Researcher: How does a nanobody hold a mostly helical surface where leucines and isoleucines lie among charged and polar groups? It has to cover the greasy side chains without leaving the polar ones short of partners. The target is a DUF4258 domain-containing protein from Oceanobacillus.

Target sequence: MINIVRQMKMIKKALLNGAIYISDHSKQRMLSRGYQSVDIIRGILSGTINEVQRGFDPVSKADANKFVIEGEDYHGNPIAIVLVESMEGYCLVTTMPPMDKNRFSNVI

Starting nanobody: EVQLVESGGGVVQPGGSLRLSCVASRIPVSDLLAAWYRQTPGNQRDWLATITQLGETYYADSVKGRFTVSRDNAKNTVYLQMNSLRPEDTALYYCRDNLNGYWGQGTLVTVSS

Backbone model:
């Protein structure tokens, strides 16, 4: 069983200590969705773990825990950030709009 | 490619102060997740402080209250103000872009009587 409060503290510490990796490919996808690095950093530092899933570490090629973190982006809008455990910290898998789609209904 | 150059290290007596500088190139300093580390021989680099793109600051317990991280966007520089220095603060000090993983070359601080 994962203690999600402790796990979130470890993730925040990993961010501050530079142990969250964003690949060039993930960075390009993030930018194409309109997110900047400051949105990711703010989202993690303001965030809590919403979900823990079974995922895959692309570095070690092994199964790993995947964490869905909900926080706020640079502008204060809800953002979800997905990280997977890696041998040296965490890797960014994706960034997503908020889980509550009604909060973005005025964008369309 | 991001380049980081530290400066401001030197020899200082216990209780003294130093300000380290980390000048960034090819990226605005306001875009960095900028951090300071130090290393003594035979040991891993220890995290000291981080300043976020929003200017929020975080410190390791060992330096909280004595060290202050800041930045000057016009000079594209991150600073580490070190006060009340002790002999155990003697180390090679590095700045790092914690988002992209780039390190500076380091600047030596020696605190001795």
């Amino acid at each position: 069983m994962i203690n999600i409060v402790r796990q979130m503290k470890m993730i925040k510490k990993a961010l501050l200590n530079g142990a969250i990796y964003i690949s060039d490919h993930s960075k390009q996808r993030m930018l194409s969705r309109g997110y900047q690095s400051v949105d990711i950093i703010r989202g993690i530092l303001s965030g809590t773990i919403n979900e823990v899933q079974r995922g895959f570490d692309p570095v070690s090629k092994a199964d790993a825990n995947k964490f869905v973190i909900e926080g706020e982006d640079y502008h204060g809008n809800p953002i979800a950030i997905v990280l997977v455990e890696s041998m040296e910290g965490y890797c960014l898998v994706t960034t997503m709009p908020p889980m509550d789609k009604n909060r973005f209904s005025n964008v369309i | 490619e991001v380049q980081l150059v530290e400066s401001g290290g030197g020899v200082v007596q216990p209780g003294g102060s130093l300000r380290l500088s980390c000048v960034a190139s090819r990226i605005p300093v306001s875009d960095l997740l900028a951090a300071w580390y130090r290393q003594t021989p035979g040991n891993q680099r220890d995290w000291l402080a981080t300043i976020t793109q929003l200017g929020e600051t975080y410190y390791a317990d060992s330096v909280k209250g004595r060290f202050t991280v800041s930045r000057d966007n016009a000079k594209n520089t991150v600073y580490l103000q070190m006060n009340s220095l002790r002999p155990e603060d003697t180390a090679l000090y590095y700045c790092r872009d914690n988002l992209n993983g780039y390190w500076g070359q380091g600047t030596l601080v020696t605190v001795s009587s």

Modeller: Every structure and binding outcome here is computed, with none measured at the bench. Numbering runs sequentially along each chain, without an antibody scheme. Each candidate is compared with the template, the best design so far.

Researcher: Would the binder replacement Y58M, in CDR2, help or hurt the predicted interaction?

Modeller: Hurt. The tyrosine lies against target L16 and L45, while methionine keeps L16 and trades L45 for K13. Binder L54 also loses target Y74, despite small gains elsewhere. A broad ring probably covers this hydrophobic patch better than a flexible chain.

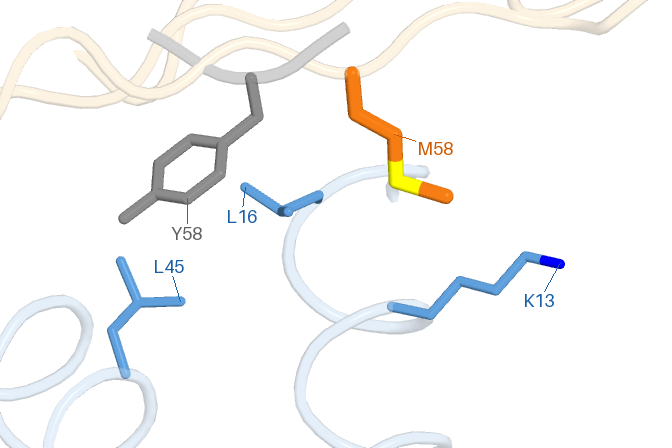
Y58M near target K13, L16 and L45, with the old side chain gray, the new one orange and target residues blue. These views use one predicted model apiece and draw its polar contacts as dashes; the description keeps to bonds found in a majority of the models.

Researcher: Does T50G with Y58L sacrifice binding strength?

Modeller: Yes, predicted strength falls sharply, and no reliable pose emerges. In the template, CDR2's T50 touches target L16 and hydrogen-bonds to its backbone. Glycine removes that side chain while leucine replaces the ring beside it, so either could be responsible.

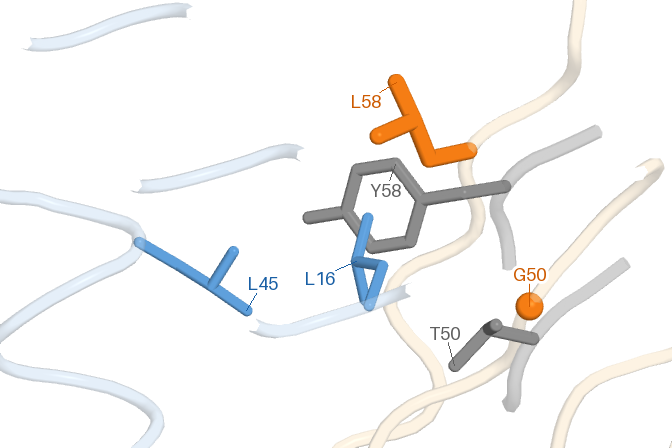
T50G and Y58L beside target L16 and L45.

Researcher: What's the binding outcome of Q53Y with R96N?

Modeller: A predicted improvement, so this becomes the template. In CDR2, Q53 contacts target S37 and V38, whereas tyrosine rests against R42, an arginine that suits an aromatic face. In CDR3, R96's hydrogen bond to the target's G18 backbone disappears, and asparagine finds no steady partner. The pose shifts, shedding a few other contacts, and binder D31 gains a salt bridge to R42 and a hydrogen bond to target Y74. The two replacements' contributions can't be separated.

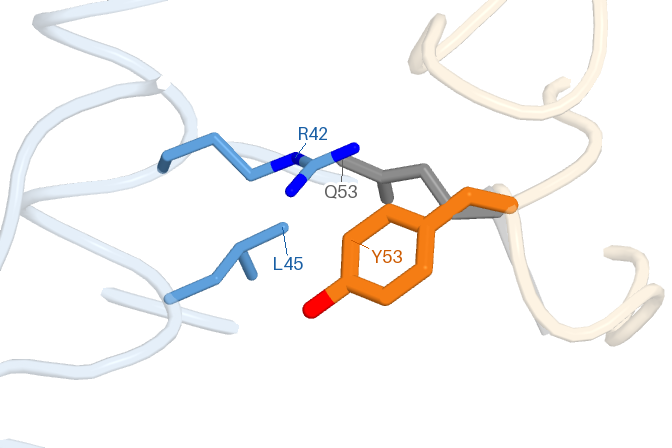
Q53Y near target R42 and L45, with the old binder laid onto the new pose.

Researcher: Does the candidate with Y58P and L99W outperform that template?

Modeller: No, it is predicted to underperform badly, with no dependable placement. CDR3's L99 nestles among target L15, I20, I40 and I41, where tryptophan may be too bulky. Proline also removes the ring covering target L16 and constrains the binder's backbone.

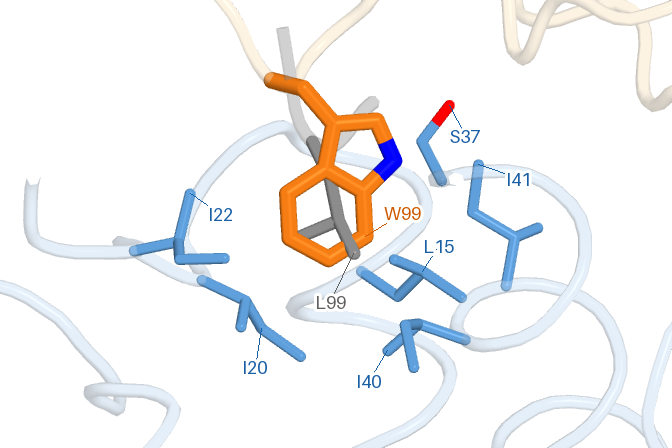
L99W among target L15, I20, I40 and I41.

Researcher: Is binding stronger or weaker with L32G and Y53K?

Modeller: Much weaker in the prediction, and the pose is uncertain. CDR1's L32 only grazes target V38, though glycine could loosen the loop. Lysine puts a positive charge where the tyrosine meets target R42, which may cause repulsion.

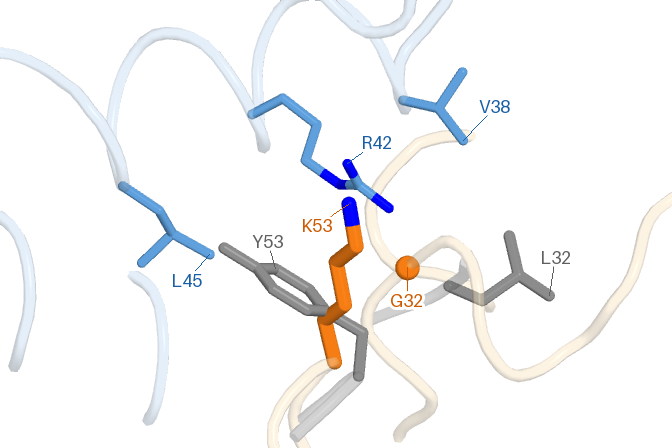
L32G and Y53K near target V38, R42 and L45.

Researcher: Would D31E with L33Y, both in CDR1, help or hurt?

Modeller: Hurt, and heavily, by the prediction, which gives no trustworthy complex. D31 bonds with target R42 and Y74, and L33 sits against target L15, L16 and I41. Glutamate keeps the charge but reaches farther, and tyrosine adds bulk, so either might spoil a close fit.

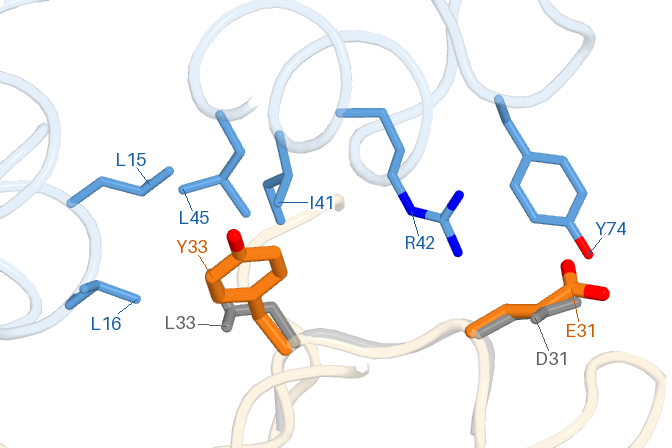
D31E and L33Y near target L15, L16, I41, R42 and Y74.

Researcher: Do D97G and Y102W, in CDR3, cost binding strength?

Modeller: Yes, a great deal of predicted strength, along with any clear pose. Both original residues hydrogen-bond to target S37, and D97 also touches I41. Glycine has no side chain to offer and tryptophan lacks the hydroxyl, so S37 may lose both partners.

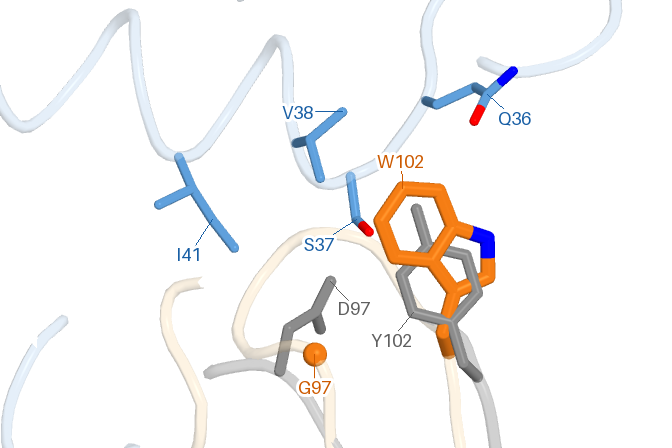
D97G and Y102W around target S37 and I41.

Researcher: What comes of I27R with N100S?

Modeller: An improvement in predicted binding, and both carry forward. In CDR1, I27 touches target Y74, while arginine instead hydrogen-bonds to Q36 and lies along V38. In CDR3, serine brushes target K27 much as asparagine does, and also skims S37. Binder W47 gains a hydrogen bond to the target's L16 backbone, while D97 loses its contacts. Reaching Q36 plausibly helps, but neither replacement is tested alone.

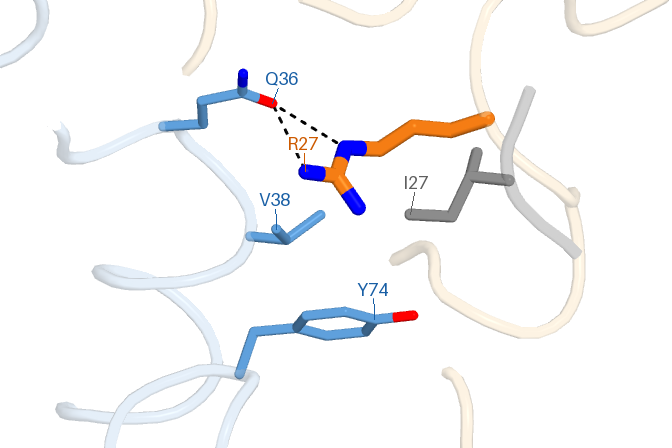
I27R near target Q36, V38 and Y74.

Researcher: Does L99W on its own outperform the new template?

Modeller: No, predicted binding is far poorer, with no convincing pose. Here the leucine fits against target I22, S37, I40 and I41. Tryptophan alone is enough to cause the loss, which suggests that this hydrophobic recess has little room for a rigid double ring.

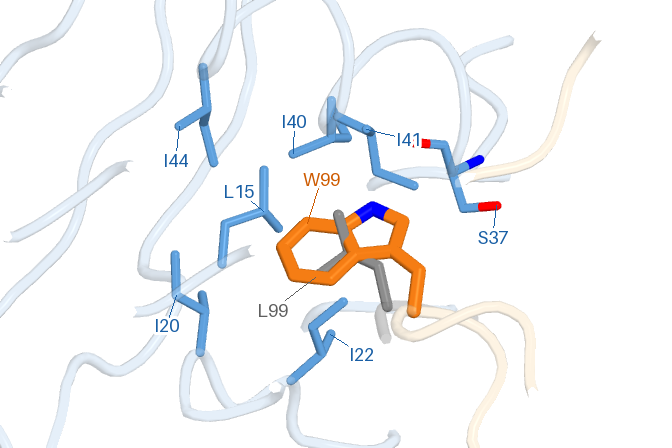
L99W among target I22, S37, I40 and I41.

Researcher: Stronger or weaker with T50V and Y53R?

Modeller: Far weaker, as modelled, and in a different pose. Valine resembles threonine in shape but lacks its hydroxyl, and it leaves target L16 for L45. Position 53 moves from target R42 and L45 to hydrogen-bond with L16's backbone and N17. New hydrogen bonds in a rearranged complex need not make up for the fit that is lost.

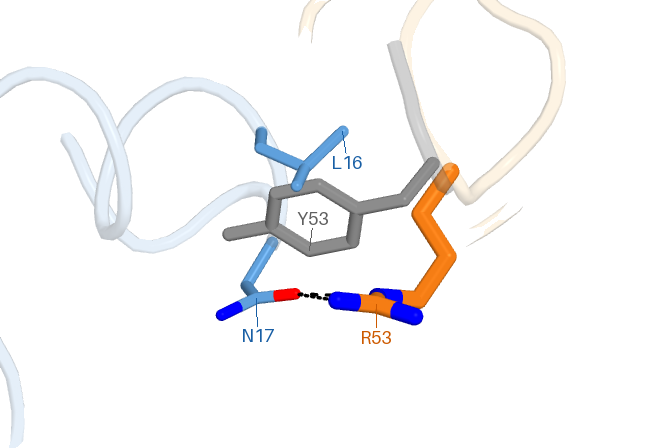
Y53R near target L16 and N17, with the old binder laid onto the new pose.

Researcher: Would R27I with L99D help or hurt?

Modeller: Hurt severely, according to the prediction, which cannot place the binder with confidence. Isoleucine cannot make arginine's hydrogen bond to target Q36. Aspartate brings a charge into the target's isoleucine cluster, where shedding water is probably costly.

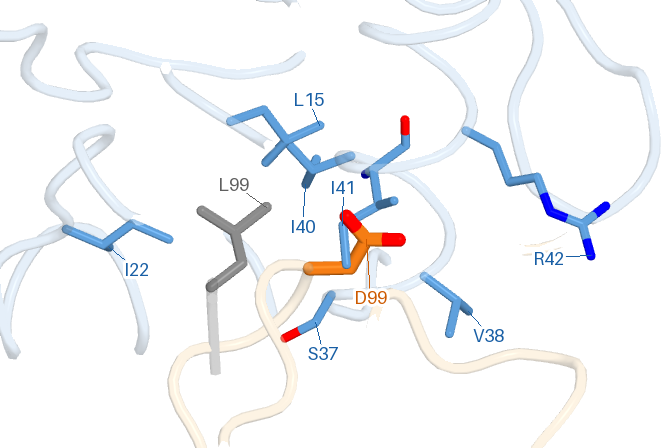
L99D among target I22, S37, I40 and I41.

Researcher: Is strength sacrificed with R27G and Y58G?

Modeller: Yes, the expected loss is large. Neither glycine holds a steady contact, so position 27 lets go of target Q36 and V38, and position 58 of L16. Binder T52 picks up target L45, and S100 bonds to target K27, apparently too little to compensate.

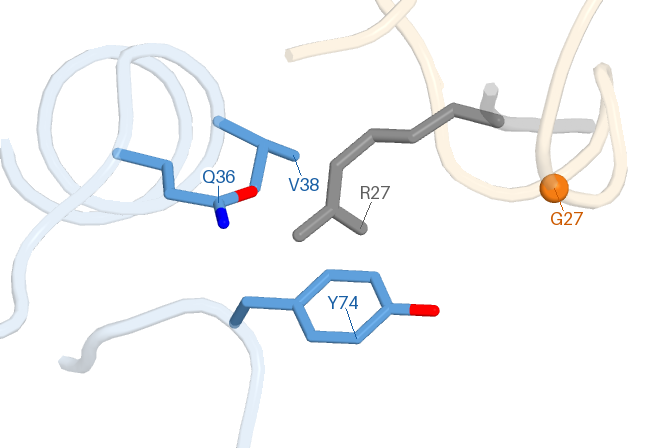
R27G near target Q36, V38 and Y74.

Researcher: What's the outcome of S100D?

Modeller: A steep predicted reduction, with no settled pose. The serine makes only glancing contact with target K27 and S37, and an acid near a lysine might seem attractive. The contacts don't explain this result.

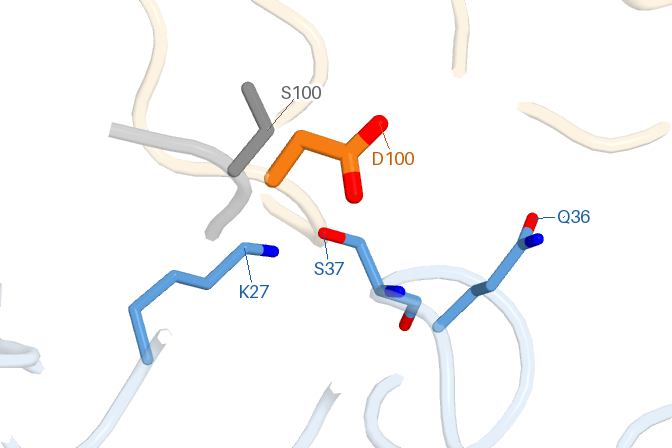
S100D near target K27, Q36 and S37.

Researcher: Does R27Y outperform the template?

Modeller: Yes, it is predicted to, and it becomes the template. Tyrosine keeps the hydrogen bond to target Q36 and the contact with V38, and adds Y74. Binder D97 regains target S37 and I41, though L99 loses I22. Tyrosine seems to combine isoleucine's nonpolar contact with arginine's polar reach.

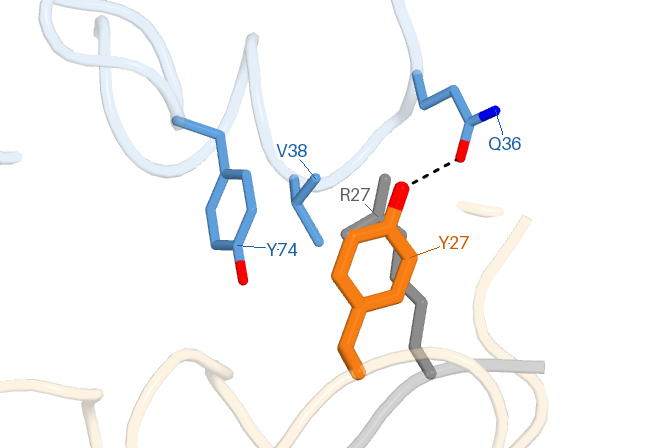
R27Y near target Q36, V38 and Y74.

Researcher: Do Y53R and S100T make binding stronger or weaker?

Modeller: Much weaker, as computed, leaving the pose unresolved. Arginine replaces the ring on target R42 and L45, setting like charges together. S100 now hydrogen-bonds through its backbone to target K27, and threonine's branching might disturb that geometry.

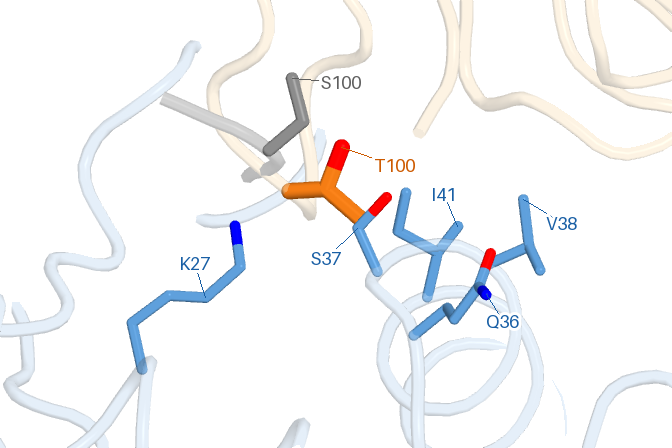
S100T near target K27, Q36 and S37.

Researcher: Would L33Y with N98Q help or hurt?

Modeller: Hurt greatly, in the prediction, and no firm pose appears. Tyrosine may again crowd the leucine's place against target L15 and I41. CDR3's N98 hydrogen-bonds to the target backbone at L15 and L16 and touches G18. A backbone has little freedom to adjust, so glutamine may overshoot.

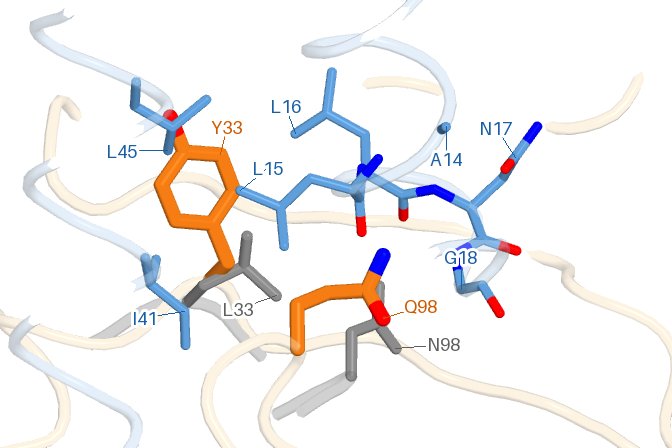
L33Y and N98Q near target L15, L16, G18 and I41.

Researcher: Do Y53P and N98E give up binding strength?

Modeller: Yes, predicted strength drops steeply, without a credible pose. Proline removes the aromatic face from target R42 and L45. Glutamate cannot donate hydrogen bonds as asparagine does, and probably faces backbone oxygens that repel it.

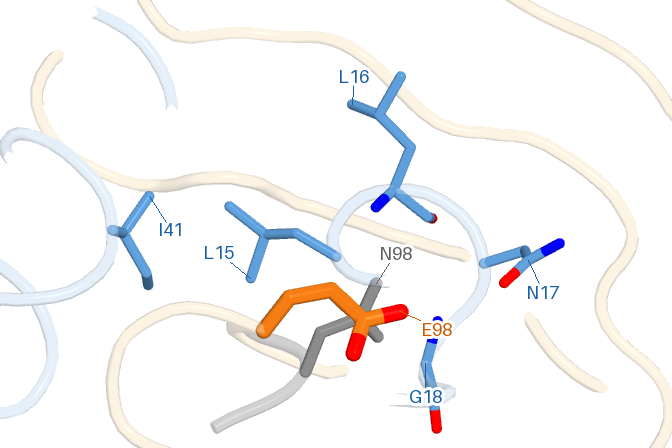
N98E near target L15, L16, N17 and G18.

Researcher: Which design comes out best overall?

Modeller: The one carrying I27Y (by way of arginine), Q53Y, R96N and N100S. Its predicted binding is far better than the starting nanobody's, and its interface is modelled with confidence.

Final nanobody: EVQLVESGGGVVQPGGSLRLSCVASRYPVSDLLAAWYRQTPGNQRDWLATITYLGETYYADSVKGRFTVSRDNAKNTVYLQMNSLRPEDTALYYCNDNLSGYWGQGTLVTVSS

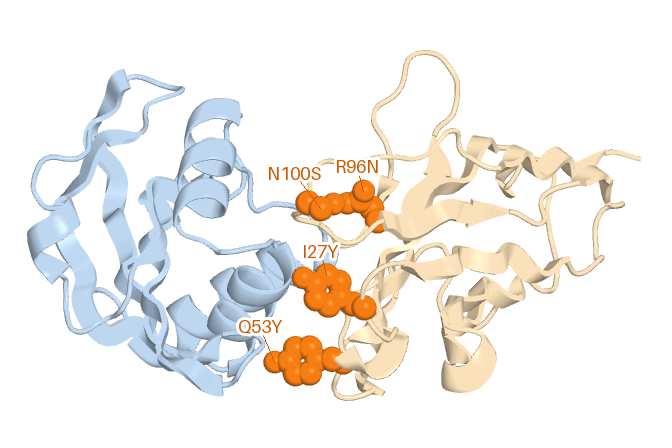
The whole final complex, with the target pale blue, the binder pale orange and side chains that differ from the start as orange spheres.

Researcher: So what does this target want from a binder?

Modeller: The predictions favor compact hydrophobic side chains in the middle, with binder L33 and L99 against target L15, I40 and I41. Around them they favor tyrosines: at 27 for target Q36, V38 and Y74, at 53 for R42 and L45, and at 58 for L16.

They also favor short polar residues. Binder T50 and N98 bond to the target backbone around L16, as does the larger framework residue W47. Binder D31 pairs with target R42, D97 with S37, and S100 with K27. Binder E1 reaches target K27 and S37 too, though no candidate probes it.

The clearest things to avoid are tryptophan at 99, aspartate at 100 and methionine at 58, each unfavorable alone. Paired replacements also caution, less conclusively, against positive charge at 53, an acid at 99, extra bulk at 33, longer side chains at 31 or 98, and glycine or proline at contact positions.